# A nanobody against a NUDIX domain protein from Embleya

The target was a NUDIX domain-containing protein from Embleya, or possibly one domain of it: MDIQADGYADGLAKSGADRRTDGGANRGAAGGLTTAAGALFFDGEGRVLLVEPDYKPGLEFPGGIVEPGESPWAGCVREVREELGIALDGPPNLLVAQWVAPVDGHRGGMRWLFDGGVLSPRRLAEIRLQADELRAWHLLTPDQGAAAMPAERAQRLRAALRARGSGRGMYVEAAG

The starting binder was a nanobody of 112 residues: EVQLVESGGGLVQAGGSLRLSCVASGITIEDAFMAWYRQPPGNERDWVATILGELLNYADSVKGRFTVSRDNAKNTLYLQMNSLEPEDTATYYCWDERNEIWGQGTLVTVSS

Structure prediction before any mutation:
Amino acid sequence: MDIQADGYADGLAKSGADRRTDGGANRGAAGGLTTAAGALFFDGEGRVLLVEPDYKPGLEFPGGIVEPGESPWAGCVREVREELGIALDGPPNLLVAQWVAPVDGHRGGMRWLFDGGVLSPRRLAEIRLQADELRAWHLLTPDQGAAAMPAERAQRLRAALRARGSGRGMYVEAAG
Amino acid sequence: EVQLVESGGGLVQAGGSLRLSCVASGITIEDAFMAWYRQPPGNERDWVATILGELLNYADSVKGRFTVSRDNAKNTLYLQMNSLEPEDTATYYCWDERNEIWGQGTLVTVSS
């Protein structure tokens, strides 16, 4: 999941001091880049699960910024637990690695998106949303999801669907 | 109780403009996840534009010609349509994601 931390510190939506880093100074140097990881979950009808942050526009994948000393998968697991209150067990199944170039006011870096699999109605009922950073979660057709995302996130979603269908993870770069 | 009512459709010449309105009742549209769709005669409903907070997205076929906006004081979603083409002929619907409701639609006919 790309946690569009580029425009904000964090880049998980965090209240107070934690949020500010996504919107801080942005440089393309290694120290200025962020790594984010998320999971793409489906329901039994092929709809995708997306979250609605209260600090930036558009829907997001469940996930967040990978912390120092943490692998992208470990970060994804931790963030999914924090955001949705559900467990995500391995092994990791990568769908997309996406490069997002830094631009003025926004940090760039690698965005990793893992296959979260299909959530049963029971698992969906267990979701406990992190209300201090997320307004809602949604089950949407992939087209509805892409329509509610900035271009680079929509690209990541479409690439993830192709990867899942082909069985091969994809490397993509966000169009500038 | 929740209701969306579209209006502003009509017959217009190619190159013309129209503004559609979607008045909501029973919900507050501020920050709502809403969209415009259209159904050309004999075809399926196609996505036109989405508004979610500050996010504005448009279908490729309407980018640069159509603009979605809302007026929170009037609880109304708008679709400004400029440079209309005959291919824009359709019944236009507004949609609210939270309640999964559609309006009744308003017909736009663009003559050549």

The site combined the target's helical stretch from Q144 to A148, the adjoining M149 and P150, a loop around P57, G58 and L59, and strand residues including E52, R135, H138 and L140. The binder met it with F33 from CDR1, W47 from the framework, T50, L52, L55 and N57 from CDR2, and W95 and E97 from CDR3. Numbering runs sequentially along each chain and follows no antibody scheme.

All structures and binding effects described here were computed, not measured. Each variant was made from the incumbent, the best design up to that point, and compared with it.

## CDR2 and the target's loop

The first variant changed L to F at position 52, E to R at position 54 and E to T at position 97, and the modelled interaction stayed about as strong. In a shifted pose, F52 kept leucine's contacts with the target's G58 and L59 and reached its E52, while position 54 still only grazed the target's P57. T97 gave up glutamate's hydrogen bond to the target's H138, but the binder's R98 gained a salt bridge to the target's E52. Gains and losses may have cancelled, and the starting design remained the incumbent.

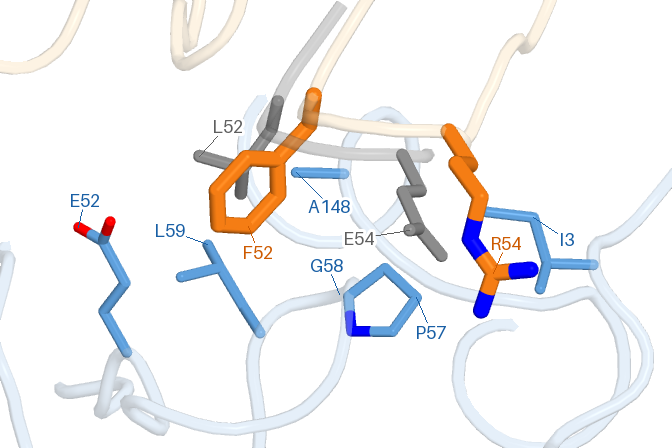
The mutations L to F at position 52 and E to R at position 54 are shown near the target's E52, P57, G58 and L59, with old side chains gray, new ones orange and target residues blue. In every panel, a dashed line is a polar contact in that particular model; only those that persist from model to model count as bonds in the text.

## CDR2 and the target's helix

Changing N to S at position 57 made the nanobody much less likely to bind, by the model. The asparagine had rested against the target's A147 and hydrogen-bonded to the backbone of A147 and M149. The variant had no reliable pose, perhaps because serine is too short to make the same bonds.

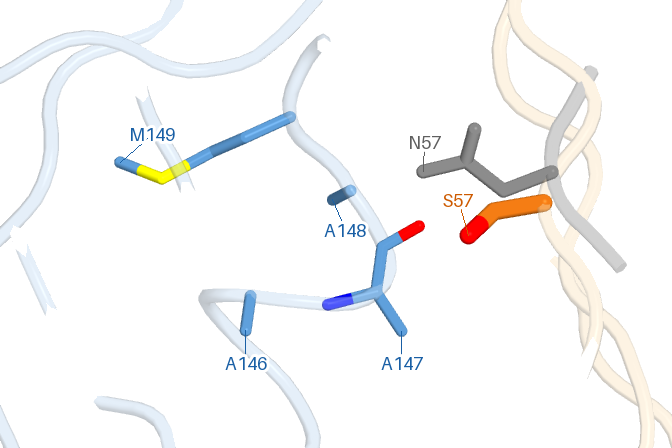
The mutation N to S at position 57 is shown beside the target's A146 to M149.

The mutation T to G at position 50 was predicted to diminish binding sharply. Threonine had sat against the target's A147, and the model could not place the glycine variant with confidence. Removing the side chain plausibly left a gap and made the binder's backbone more flexible.

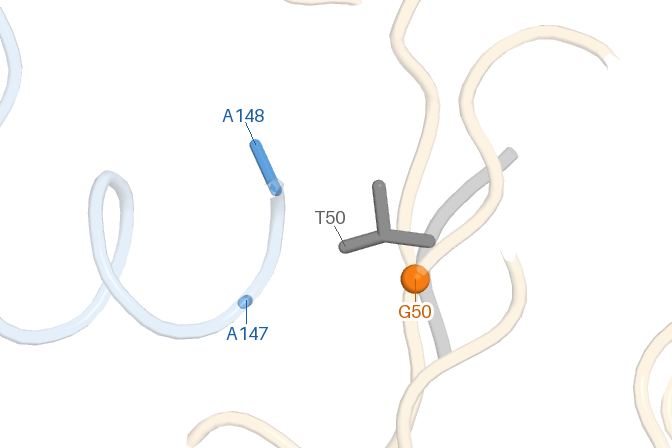
The mutation T to G at position 50 is shown with the target's A147 and A148.

With N to L at position 57, the modelled interaction got far weaker. Leucine is close to asparagine in size, but its side chain cannot hydrogen-bond to the target's backbone at A147 and M149. No dependable pose emerged, suggesting that bulk alone was not enough in this setting.

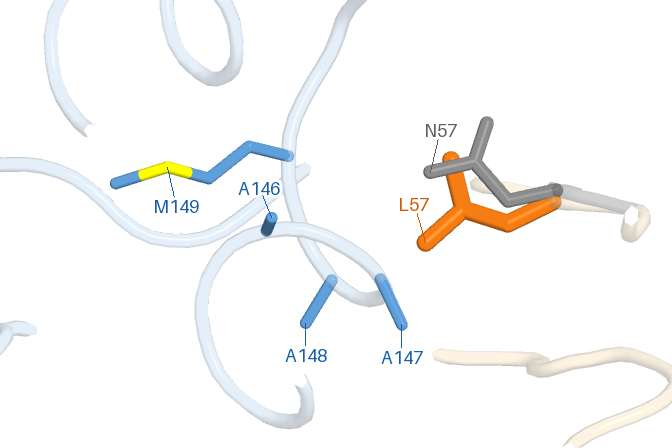
The mutation N to L at position 57, laid onto the incumbent's pose, is shown by the target's A146 to M149.

## The CDR loops across the site

Pairing L to F at position 52 with E to Q at position 97 was predicted to diminish binding greatly. The original residues had touched the target's G58 and L59, and its H138 and L140, respectively, and the variant's placement was uncertain. F52 had been tolerated in the first variant, so either Q97 or the combination may have been responsible.

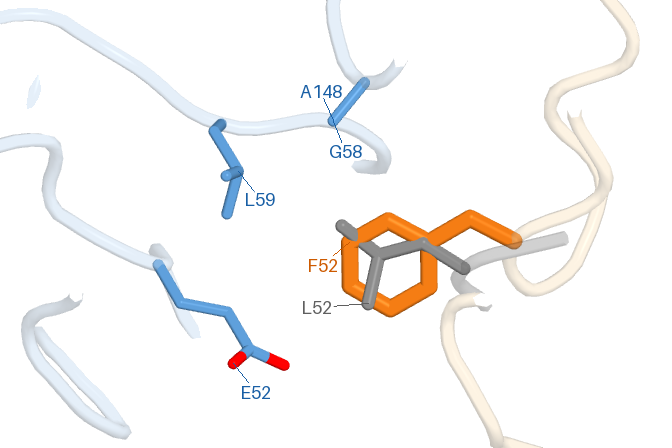
The mutation L to F at position 52 is shown among the target's E52, G58, L59 and A148.

After N to D at position 57, the model judged the binder far less likely to bind. Aspartate keeps asparagine's shape but trades its hydrogen-donating amide for a negative charge, a poor partner for backbone carbonyl oxygens. That could explain why no trustworthy pose remained at the target's A147 and M149.

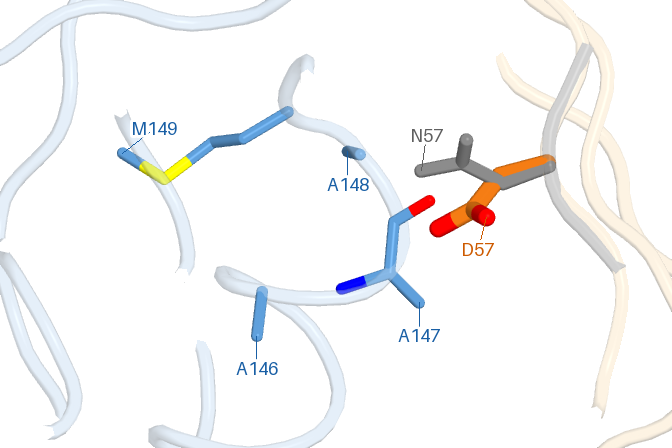
The mutation N to D at position 57, laid onto the incumbent's pose, is shown next to the target's A146 to M149.

The next variant combined D to Y at position 31 with L to I at position 55, and its modelled interaction was much weaker. D31 had only brushed the target's E52, whereas L55 had nestled among its G58, A148, M149 and P150. Isoleucine branches nearer the backbone and may have fitted badly, but with no clear pose the mutations could not be told apart.

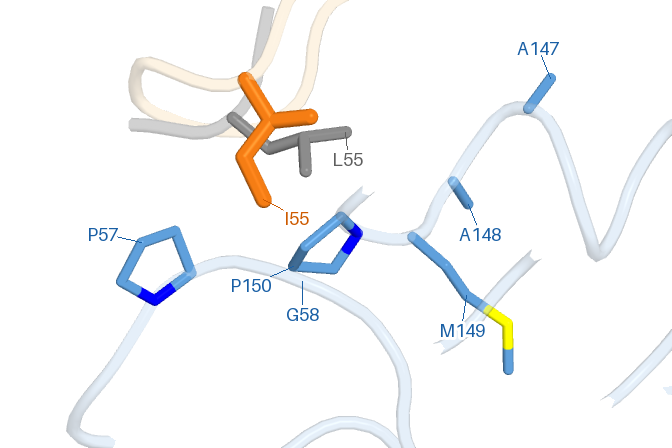
The mutation L to I at position 55 is shown with the target's P57, G58 and A147 to P150.

Together, F to Q at position 33, N to F at position 57 and E to T at position 97 left the binder much less likely to bind, by the model. They removed the ring lying on the target's L140 and A148, the amide bonded to its backbone and the carboxylate bonded to its H138. Any of these losses could have contributed to the absence of a settled pose.

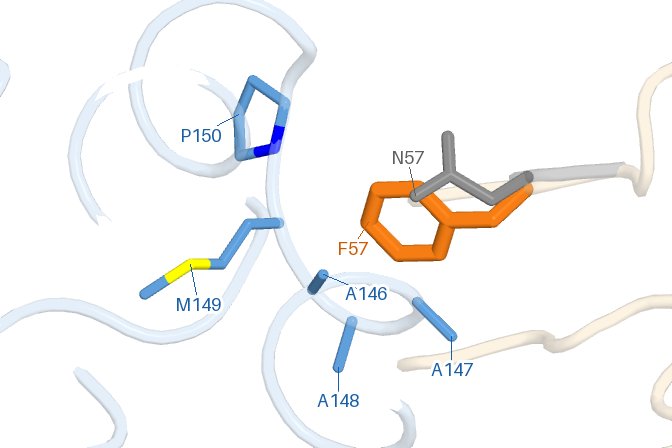
The mutation N to F at position 57, laid onto the incumbent's pose, is shown against the target's A146 to P150.

A steep drop in predicted binding followed L to T at position 52. Leucine had covered the target's G58 and L59, and the shorter, more polar threonine gave no convincing pose. This patch seemed to need a larger nonpolar side chain.

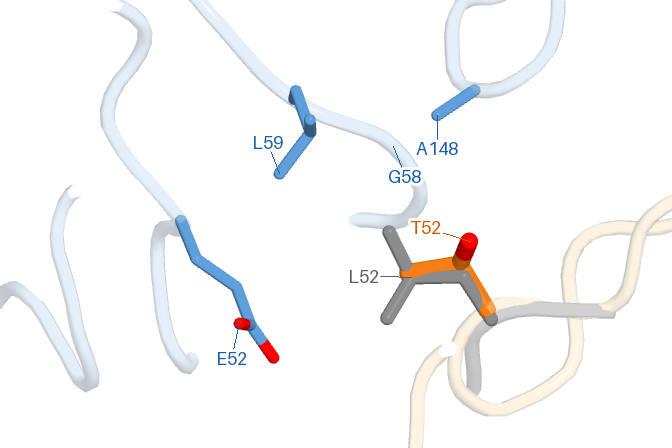
The mutation L to T at position 52, laid onto the incumbent's pose, is shown near the target's E52, G58, L59 and A148.

Changing F to I at position 33, L to P at position 52 and L to Y at position 55 made the modelled interaction far weaker. The original side chains had formed a nonpolar surface spanning the target's G58, L59, L140 and A148 to P150. Proline might also have distorted CDR2, though the model offered no firm pose in which to check.

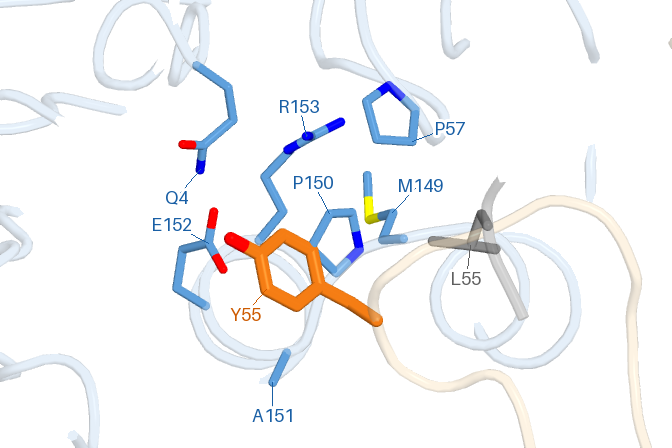
The mutation L to Y at position 55, laid onto the incumbent's pose, is shown with the target's P57 and M149 to R153.

## The target's strands and helix

The combination of G to R at position 53, N to V at position 57 and E to Y at position 97 was predicted to boost binding. Glycine had made no lasting contact, but R53 formed a salt bridge with the target's E52 and hydrogen-bonded to the backbone of its P53 and K56, despite lying near its positively charged R135. The binder's D31 gained a salt bridge to that arginine.

Y97 exchanged the hydrogen bond to the target's H138 for packing against its L140 and Q144, while V57 touched its A147 without asparagine's bonds. The new contacts apparently outweighed those lost, although no single mutation could take the credit. This variant became the incumbent.

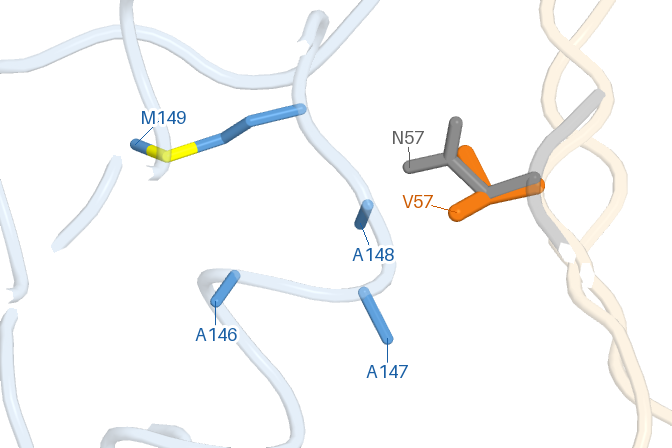
The mutation N to V at position 57 is shown alongside the target's A146 to M149.

With V to N at position 57, the modelled interaction got stronger. Hydrogen bonds to the target's backbone at A147 and M149 replaced valine's simple packing, although the binder's T50 lost its own bond to A147. This isolated change suggested that valine had merely been tolerated and that the amide suited the exposed backbone better. The new incumbent carried R53 and Y97, with N57 restored.

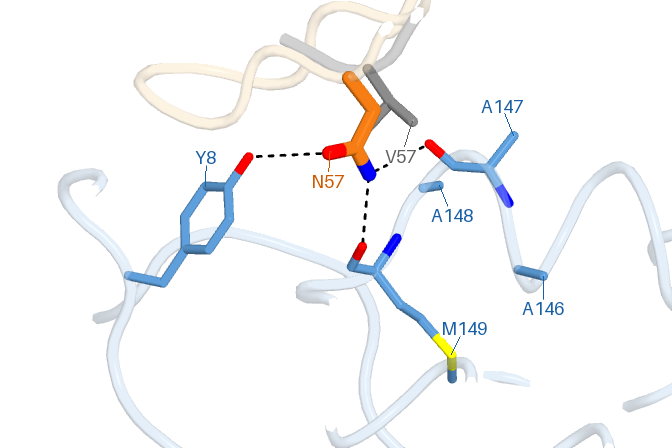
The mutation V to N at position 57 is shown with the target's Y8 and A146 to M149.

The mutations T to M at position 50, N to Y at position 57 and Y to D at position 97 were predicted to diminish binding severely. The binder adopted a different pose. M50 lay on the target's L140 and Q144, and Y57 took threonine's place on its A147 and A148, without asparagine's backbone bonds. D97 left tyrosine's former patch and only skimmed the target's R47 and L139. Larger side chains facing the helix may have displaced the binder.

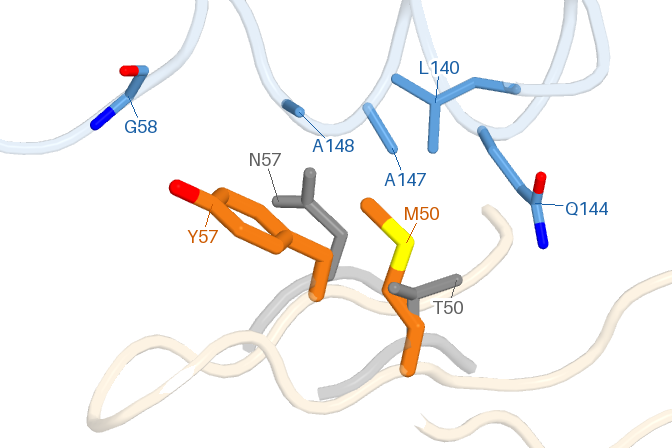
The mutations N to Y at position 57 and T to M at position 50 are shown by the target's L140, Q144, A147 and A148, with the old binder laid onto the new pose.

## CDR1, CDR2 and the surface between loop and helix

Changing E to S at position 30 and L to F at position 55 made the nanobody more likely to bind, by the model. Neither residue at position 30 made a consistent contact. F55 retained leucine's contacts with the target's A148, M149 and P150 and extended to its P57 and G58, where an aromatic face could lie against proline and glycine.

The binder's F33 also regained the target's L140, and R53 packed against its R135, while N57 lost the bond to M149. The ring's wider reach was a plausible cause of the gain, but it was not tested alone. Both mutations passed into the incumbent.

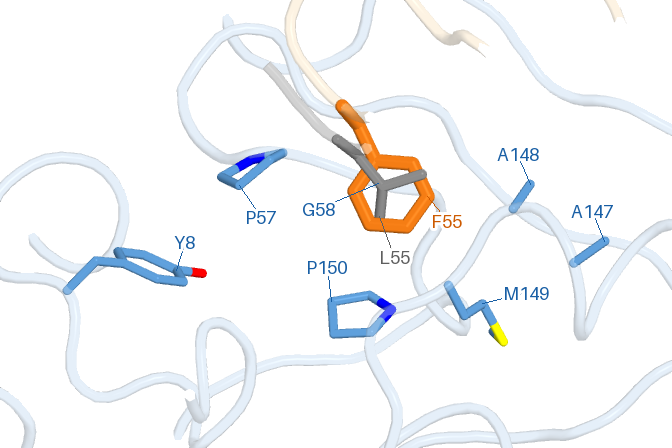
The mutation L to F at position 55 is shown among the target's P57, G58 and A147 to P150.

The modelled interaction got weaker with L to N at position 52. Leucine had packed against the target's E52, G58 and L59, whereas asparagine touched its P57 and hydrogen-bonded to the backbone of G58. The binder's R53 gained backbone bonds but lost its salt bridge, and F33 and T50 slipped off the target's L140 and A147, respectively. The added hydrogen bonds apparently did not repay these losses.

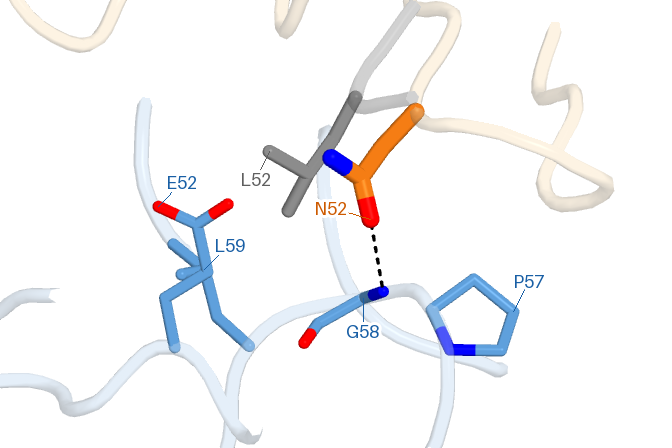
The mutation L to N at position 52 is shown beside the target's E52, P57, G58 and L59.

Making F to L at position 33 together with L to V at position 52 was predicted to diminish binding. F33 had spanned the target's L59, H138, L140 and A148, but leucine kept only H138. V52 touched the target's G58 and A148 while losing its E52 and L59. The smaller side chains probably covered too little surface, even with a new salt bridge between the binder's E100 and the target's R47.

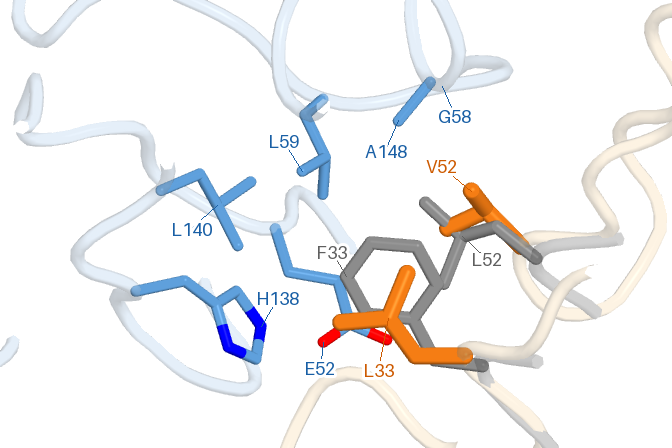
The mutations L to V at position 52 and F to L at position 33 are shown with the target's G58, L59, H138, L140 and A148.

A variant with F to Y at position 33, L to K at position 52 and F to D at position 55 was far less likely to bind, by the model. It put a hydroxyl and opposite charges where nonpolar side chains had covered the target's L59, L140 and A148 to P150. Burying such groups is costly, which may explain why no credible pose was found.

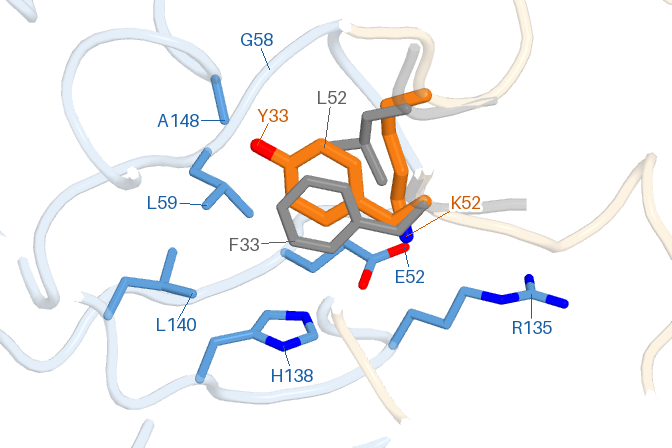
The mutations F to Y at position 33 and L to K at position 52, laid onto the incumbent's pose, are shown near the target's E52, L59, H138 and L140.

## The whole interface

The best design overall had this sequence: EVQLVESGGGLVQAGGSLRLSCVASGITISDAFMAWYRQPPGNERDWVATILREFLNYADSVKGRFTVSRDNAKNTLYLQMNSLEPEDTATYYCWDYRNEIWGQGTLVTVSS

It differed from the start by E to S at position 30, G to R at position 53, L to F at position 55 and E to Y at position 97. Its modelled interaction was far stronger, and its interface was predicted with confidence.

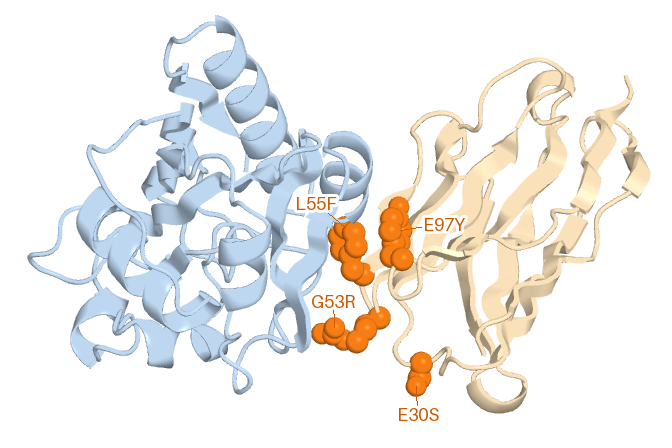
The final complex is shown with the target pale blue, the binder pale orange and the side chains that differ from the start as orange spheres.

The predictions favored a broad nonpolar core. The binder's F33 covered the target's L59, H138, L140 and A148, with L52 beside it on G58 and L59. The best design also placed F55 between the target's P57 and P150, and Y97 on its L140 and Q144, though these aromatic residues arrived with other mutations.

At the target's helix, the model preferred the binder's compact T50 and the amide of N57, which bonded to the backbone of A147, with W47 packing alongside. At the charged edge, the favored design set R53 and R98 against the target's E52, and D31 against its R135.

The predictions argued against shrinking the binder's side chain at position 52 or making it polar, stripping position 50 to glycine, and replacing N57 with a residue lacking its amide. Combinations that replaced F33 or put charges into the nonpolar core also fared poorly.